Interviewer: The target is a DUF4248 domain-containing protein from Parabacteroides: MKPTTYSMKELSAMYFPHSSIRSAGVQLKRWFVYNKPLMQALTDAGYYNGQKILTPKQVTLVFDYLGEP

The starting nanobody, numbered sequentially along its chain, is: DVQLVESGGGLVHPGGSLRLSCAASGRTFGLTVMGWFRQAPGKDREFVAAINLITGKIYYADSVQGRFTISRDNDKNSVYLQMNSLKPEDTAVYYCAAALSARNVRSVSSYNYWGRGTQVTVSS

Predicted starting complex, target first:
Amino acid sequence: MKPTTYSMKELSAMYFPHSSIRSAGVQLKRWFVYNKPLMQALTDAGYYNGQKILTPKQVTLVFDYLGEP
Amino acid sequence: DVQLVESGGGLVHPGGSLRLSCAASGRTFGLTVMGWFRQAPGKDREFVAAINLITGKIYYADSVQGRFTISRDNDKNSVYLQMNSLKPEDTAVYYCAAALSARNVRSVSSYNYWGRGTQVTVSS
């Protein structure tokens, strides 16, 4: 997989393209909160509350757990 | 903390149709995939179909492609399996399953939660 960064806003729109930007962000954050294995993996990879741009490693983890959008 | 309950199984003649339902309850937030497996007598549990609850991506086993349709209810944690053109070889106990990860959705080991199963019998 090529290294790629994405913002939280970009990822949210990729997963929820039929939602408003605000709703898409809320939905993605909800999955981060309630999918405990994903949140643990992200945290181990340096994710912090309020982070706006994810590292390539963090993006790979999101795709692994939630599937590629 | 997640319970899966299947319904809709039964006896049907070859060429007939059945619709299976699976309702998820409990701590269902965070579930990423729901799907169906089946186990015929004397065989291993095999993949049938799955749907990614976030992206909507759908997966089918080759043996059911074109005959079975998986869908979900967006307002409920429920998935459905519409089974058309049923054949005797479709006879099995059908299990609903749910996973927290979208990796390897076709593998039994990838699923965290399982229902008790519902019998589907296709016979003349």
């Amino acid at each position: 997989m090529k290294p790629t960064t994405y913002s939280m806003k970009e990822l949210s729109a990729m997963y929820f393209p039929h939602s408003s930007i605000r709703s898409a962000g809320v939905q993605l954050k909800r999955w981060f909160v309630y999918n405990k294995p994903l949140m643990q993996a992200l945290t181990d990879a340096g994710y912090y509350n309020g982070q706006k741009i994810l590292t390539p490693k963090q993006v790979t983890l999101v795709f692994d757990y939630l599937g590629e959008p | 903390d997640v319970q899966l309950v299947e319904s809709g199984g039964g006896l049907v003649h070859p060429g007939g149709s059945l619709r299976l339902s699976c309702a998820a309850s409990g701590r269902t937030f965070g579930l990423t995939v729901m799907g169906w497996f089946r186990q015929a007598p004397g065989k291993d549990r095999e993949f049938v179909a799955a749907i990614n609850l976030i992206t909507g991506k759908i997966y089918y086993a080759d043996s059911v492609q074109g005959r079975f349709t998986i869908s979900r209810d967006n307002d409920k944690n429920s998935v459905y399996l519409q089974m058309n053109s049923l054949k005797p070889e479709d006879t099995a106990v059908y299990y609903c399953a749910a996973a927290l990860s979208a990796r390897n959705v076709r593998s039994v080991s990838s699923y965290n939660y399982w229902g008790r199963g519902t019998q589907v019998t296709v016979s003349s």

Designer: All the structures and shifts in binding here are computed predictions, not measurements.

Interviewer: The first variant combines G30S, T55G and A102S in the binder. G30 and A102 make backbone hydrogen bonds to target N35 and Y65 respectively, and T55 rests on target Y15. What happens?

Designer: It ranks far lower than the start, and no reliable pose emerges. With all three binding loops changed together, the cause stays open.

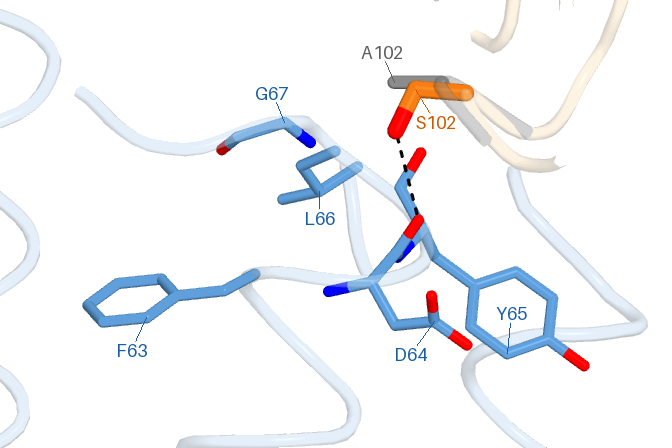
A102S beside target residues F63 to G67, with the old side chain gray, the new one orange and the target blue. In every panel, a dashed line is a polar contact in that particular model; the text follows the consensus of the predictions, so the two can differ.

Interviewer: Back on the starting design, what about F29L with R103S? F29 lies against target R30 and Y34, while R103 forms a salt bridge with target D64.

Designer: Computed binding goes up, making this the best design so far. L29 keeps the Y34 contact, and S103 hydrogen bonds to the backbone of D64. The salt bridge appears dispensable, though either change could supply the gain.

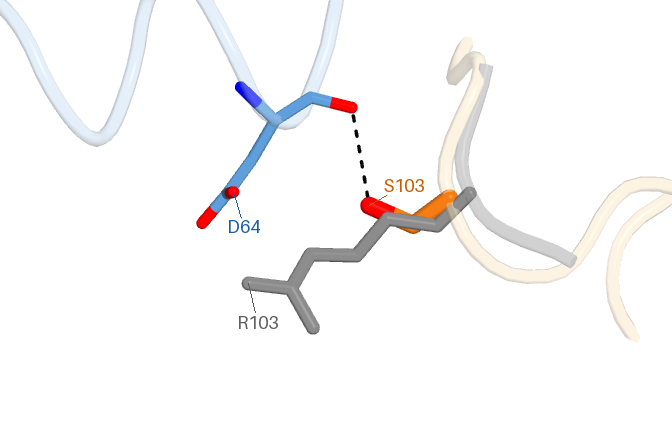
R103S next to target D64.

Interviewer: Building on that, L29D puts an acid where leucine meets target Y34.

Designer: The modelled interaction gets weaker. Aspartate still reaches Y34, but a charged group probably suits the aromatic ring less than a hydrophobic one does.

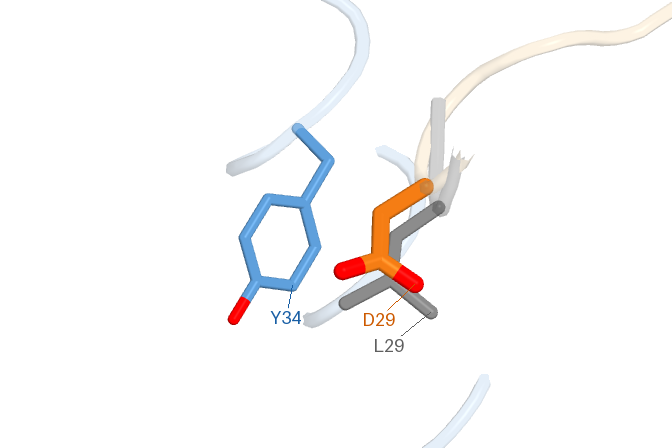
L29D beside target Y34.

Interviewer: And L29S, with a small, neutral side chain at that same Y34 contact?

Designer: It also ranks lower, although serine still touches the ring. Both polar replacements lose ground, which suggests that this CDR1 position benefits from nonpolar surface. L29 stays.

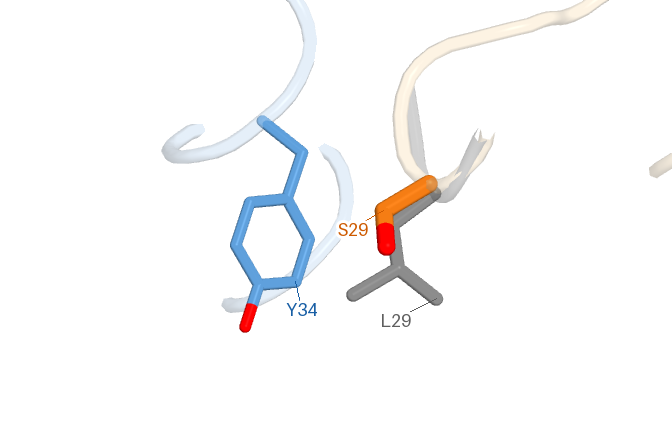
L29S beside target Y34.

Interviewer: In CDR3, S103N replaces the serine bonded to the backbone of target D64. How does it fare?

Designer: Predicted binding is about the same, so serine is kept. Asparagine only grazes D64, which implies that those hydrogen bonds are not essential.

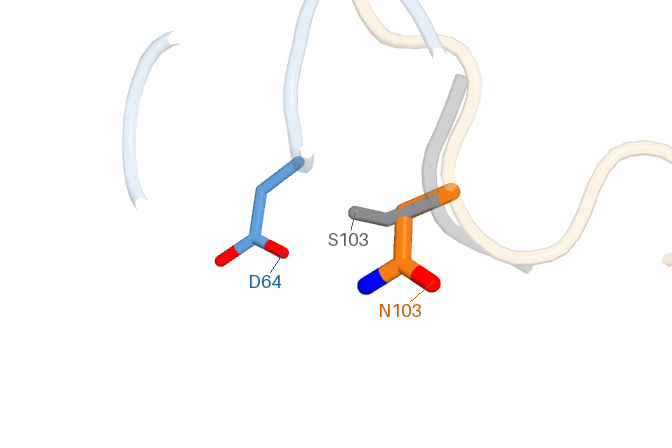
S103N near target D64.

Interviewer: What does I54Y do? That CDR2 isoleucine sits among target Y15, F16, W31 and L66.

Designer: It is predicted to bind far worse, with no dependable placement on the target. Those residues form a hydrophobic pocket, and tyrosine is probably too bulky for it, or too polar at its tip.

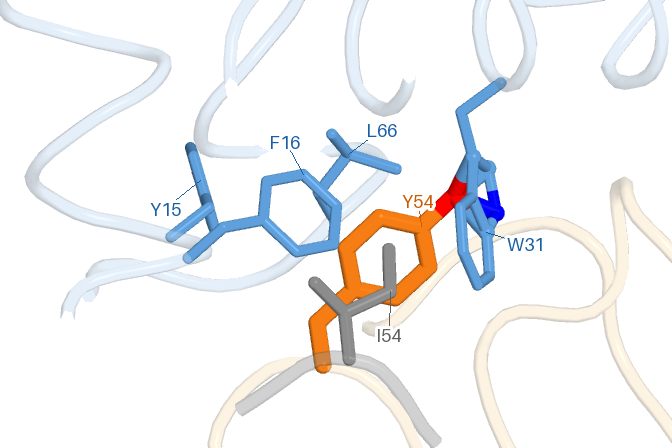
I54Y among target Y15, F16, W31 and L66.

Interviewer: Now take N52F, L100Y and A102L together. On the target, N52 bonds to the L66 backbone, L100 bonds to N35 and touches P37, and A102 pairs with the Y65 backbone and touches L66.

Designer: Computed binding falls steeply. Y100 keeps its partners, but F52 trades its bond for contact with target G67, L102 merely brushes target D64, and binder S103 loses its bonds. New bonds from binder T32 and K57 to target Y65 and E68 do not compensate. The added bulk may push CDR3 off the target's backbone.

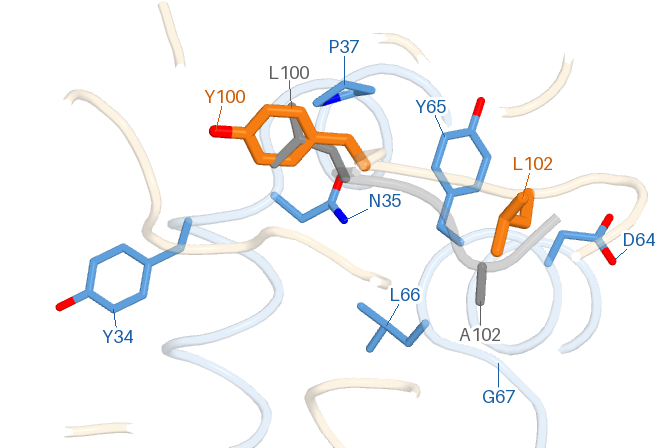
L100Y and A102L with target N35, P37 and D64 to G67.

Interviewer: Another variant combines I54L, T55I and S107R. I54 occupies the pocket, T55 touches target Y15, and S107 has no lasting contact.

Designer: This one outperforms in silico, and all three changes carry forward. L54 keeps the same pocket partners, while I55 extends from Y15 to target G67 and P69. That broader nonpolar contact is a plausible reason, since R107 finds no steady partner, but no change is isolated.

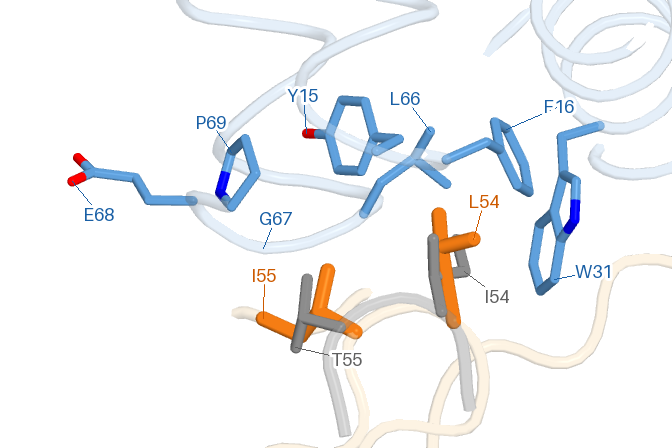
I54L and T55I with target Y15, F16, W31 and L66 to P69.

Interviewer: What about S101E with S103H? Both serines now bond to the backbone of target D64, and S101 also lies against target Y65.

Designer: The pair ranks far below the best design so far. E101 still touches Y65 and H103 hydrogen bonds to D64, but the bonds to its backbone are gone. Since position 103 tolerates asparagine, I suspect the glutamate near acidic D64, without clearing the histidine.

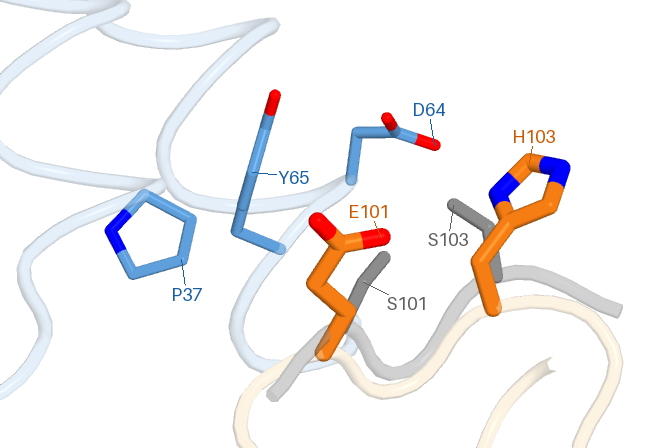
S101E and S103H near target P37, D64 and Y65.

Interviewer: Next are G30I and L54Y. The glycine's backbone bonds to target N35, and the leucine fills the pocket.

Designer: The modelled interaction gets much weaker. I30 touches target P37, while Y54 contacts target W31, N35 and L66 but loses Y15 and F16. Binder positions 30 and 100 both lose their bonds to N35, so the larger side chains seem to shift the binder out of place.

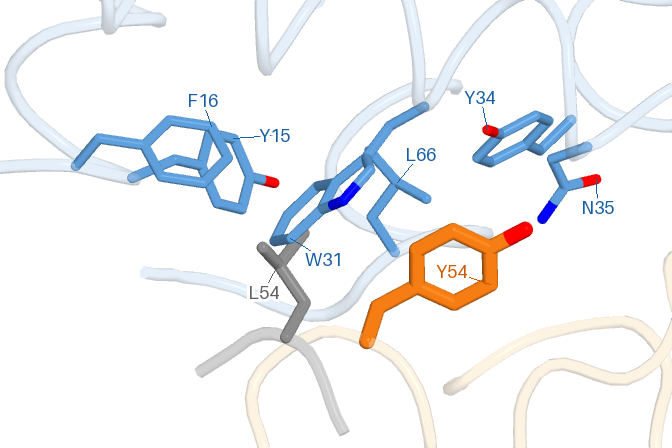
L54Y with target Y15, F16, W31, Y34, N35 and L66.

Interviewer: How do A102S and S103R do? A102 pairs with the backbone of target D64 and Y65 and touches L66, and S103 bonds to D64.

Designer: They rank about level, and neither is adopted. S102 keeps the backbone pairing and adds bonds to target D64 and G67, while R103 simply leans on D64. A gain may offset a loss, or both may be neutral. Either way, a small polar residue can fit at 102.

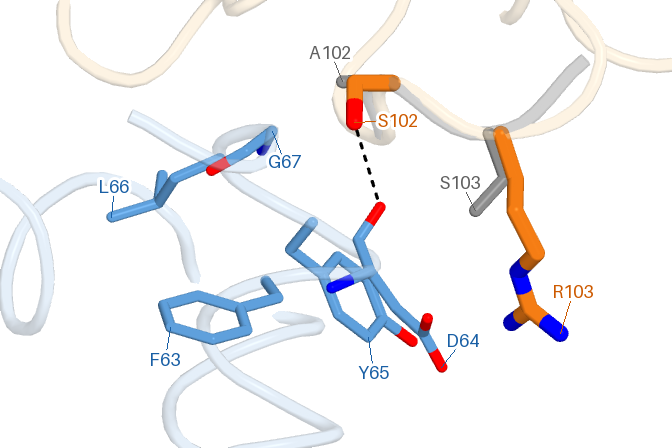
A102S and S103R along target F63 to G67.

Interviewer: Consider L29I with L54E, changing the leucines on target Y34 and in the pocket.

Designer: Computed binding drops sharply, and the complex has no trustworthy pose. Burying a charge among hydrophobic residues is costly, so glutamate is the likelier cause, though L29I could contribute.

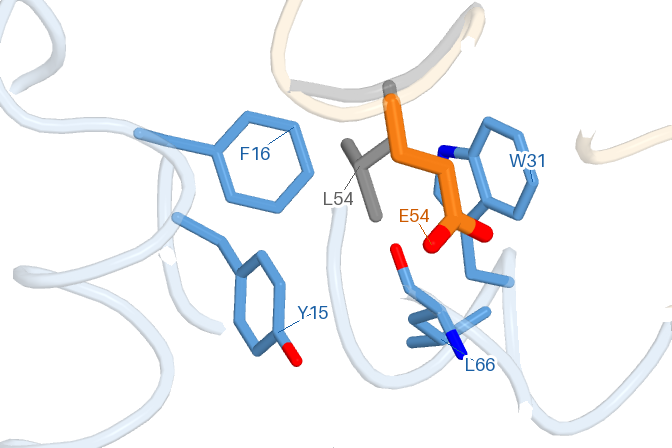
L54E, laid onto the earlier design's pose, among target Y15, F16, W31 and L66.

Interviewer: And G30Y with T32V? Both original CDR1 residues hydrogen bond to target N35, and T32 also touches target L66.

Designer: That variant underperforms badly in silico. Y30 lies against target Y34 and V32 retains L66, but neither bonds to N35. Binder L54 also slips away from target Y15 and F16, so bulk in place of glycine may disturb the neighbouring loop's fit.

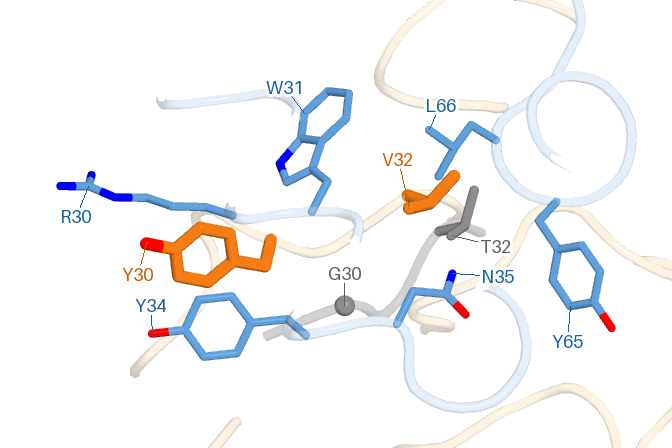
T32V and G30Y with target R30, W31, Y34, N35, Y65 and L66.

Interviewer: What comes of T32F, I55T and L100R? On the target, T32 meets N35 and L66, I55 covers Y15, G67 and P69, and L100 meets N35 and P37.

Designer: It ranks far lower, with no convincing pose to inspect. Threonine at 55 is compatible with the earlier complexes, so crowding at 32 or the charge at 100 seems more suspect.

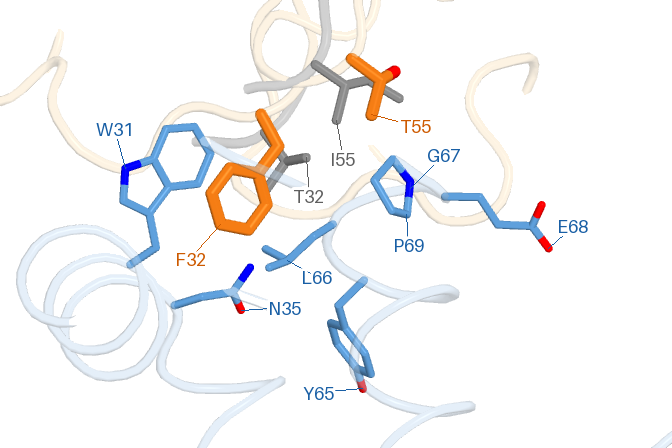
I55T and T32F with target W31, N35 and Y65 to P69.

Interviewer: N112D alters a CDR3 residue that makes no consistent target contact. Does it matter?

Designer: Computed binding hardly moves. Aspartate finds no partner either, probably because it lies too far from the target, and N112 remains.

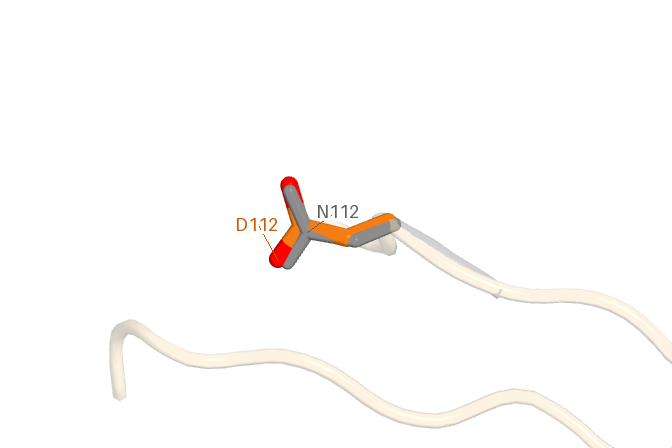
N112D, with no target residue close enough to be drawn.

Interviewer: T32P puts proline in place of the threonine that bonds to target N35 and touches L66.

Designer: It is predicted to bind better and becomes the best design so far. P32 gives up both contacts and settles against target W31, while binder L100 stops packing against N35 but keeps its backbone bond. Proline's ring may suit the tryptophan, and its rigidity may steady the loop enough to outweigh a lost hydrogen bond.

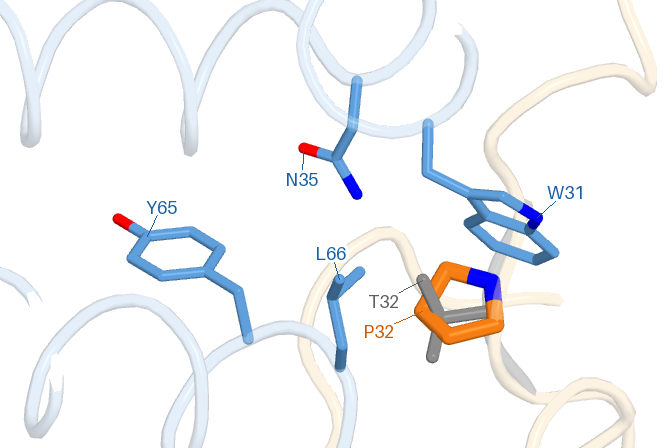
T32P with target W31, N35, Y65 and L66.

Interviewer: From there, what about N52F with A102Y? N52 bonds to the backbone of target L66, and A102 to that of D64 and Y65.

Designer: Predicted binding is far worse, and no clear pose is found. Both positions sit close to the target's main chain, where aromatic rings probably lack room.

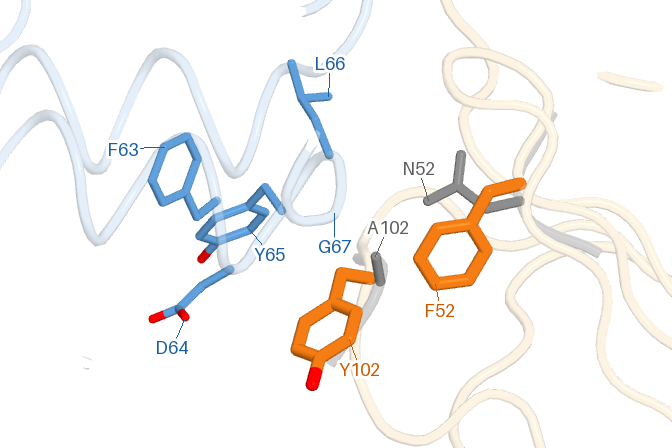
A102Y and N52F beside target F63 to G67.

Interviewer: L100N replaces the leucine that touches target P37 and bonds through its backbone to target N35.

Designer: The ranking is essentially unchanged, and leucine stays. Asparagine preserves both contacts, which fits a position that works mainly through its backbone.

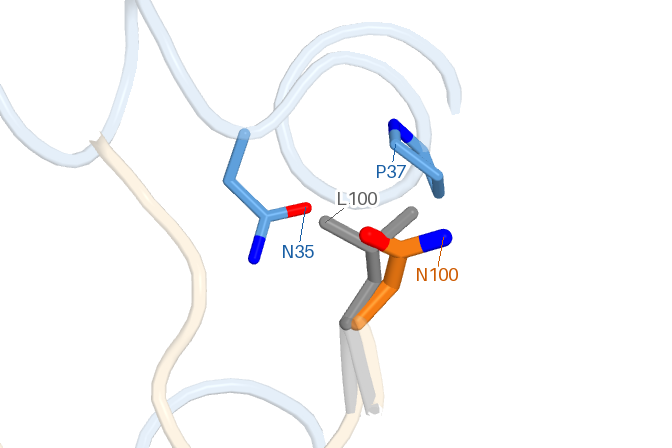
L100N near target N35 and P37.

Interviewer: And N52L with I55Y? N52 has that bond to target L66, and I55 spans target Y15, G67 and P69.

Designer: The modelled interaction weakens greatly. Y55 keeps those partners and bonds to the backbone of target E68, and binder P32 gains contact with L66, but L52 scarcely reaches L66 and G67. Losing the asparagine's bond may be the cause: every variant replacing N52 ranks far lower, although none changes it alone.

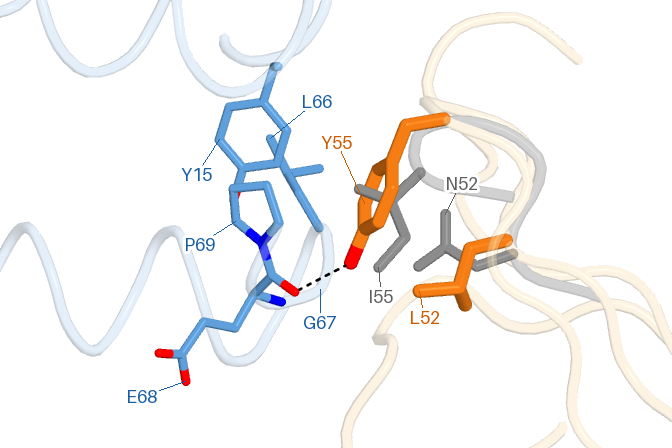
I55Y and N52L with target Y15 and L66 to P69.

Interviewer: Which design comes out best overall?

Designer: The one carrying F29L, T32P, I54L, T55I, R103S and S107R. It ranks far higher than the start, and its interface is predicted with confidence. Its sequence is: DVQLVESGGGLVHPGGSLRLSCAASGRTLGLPVMGWFRQAPGKDREFVAAINLLIGKIYYADSVQGRFTISRDNDKNSVYLQMNSLKPEDTAVYYCAAALSASNVRRVSSYNYWGRGTQVTVSS

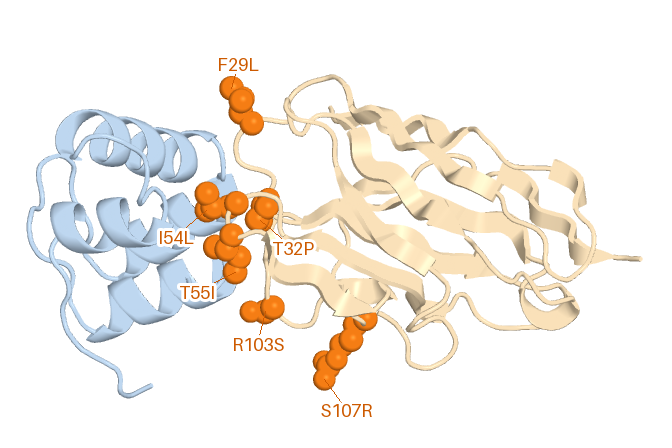
The whole final complex, with the target pale blue, the binder pale orange and side chains that differ from the start as orange spheres.

Interviewer: So what does this target want from a binder?

Designer: The predictions favor moderately sized nonpolar side chains on its aromatic surfaces. That means leucine or isoleucine at 54 in the pocket of target Y15, F16, W31 and L66, isoleucine at 55 across Y15, G67 and P69, proline at 32 against W31, and leucine at 29 on Y34.

They also favor hydrogen bonds involving main chains. Binder G30 and L100 hold target N35, N52 reaches the backbone of target L66, and small residues at 101 and 102 follow target D64 and Y65. Positions 100 and 103 allow some variety, and a salt bridge from 103 appears unnecessary.

The clearest things to avoid are tyrosine at 54 and small polar or acidic residues at 29. Combined changes also argue, less directly, against bulk at 30 or 102, acids at 54 or 101, and hydrophobic replacements for N52.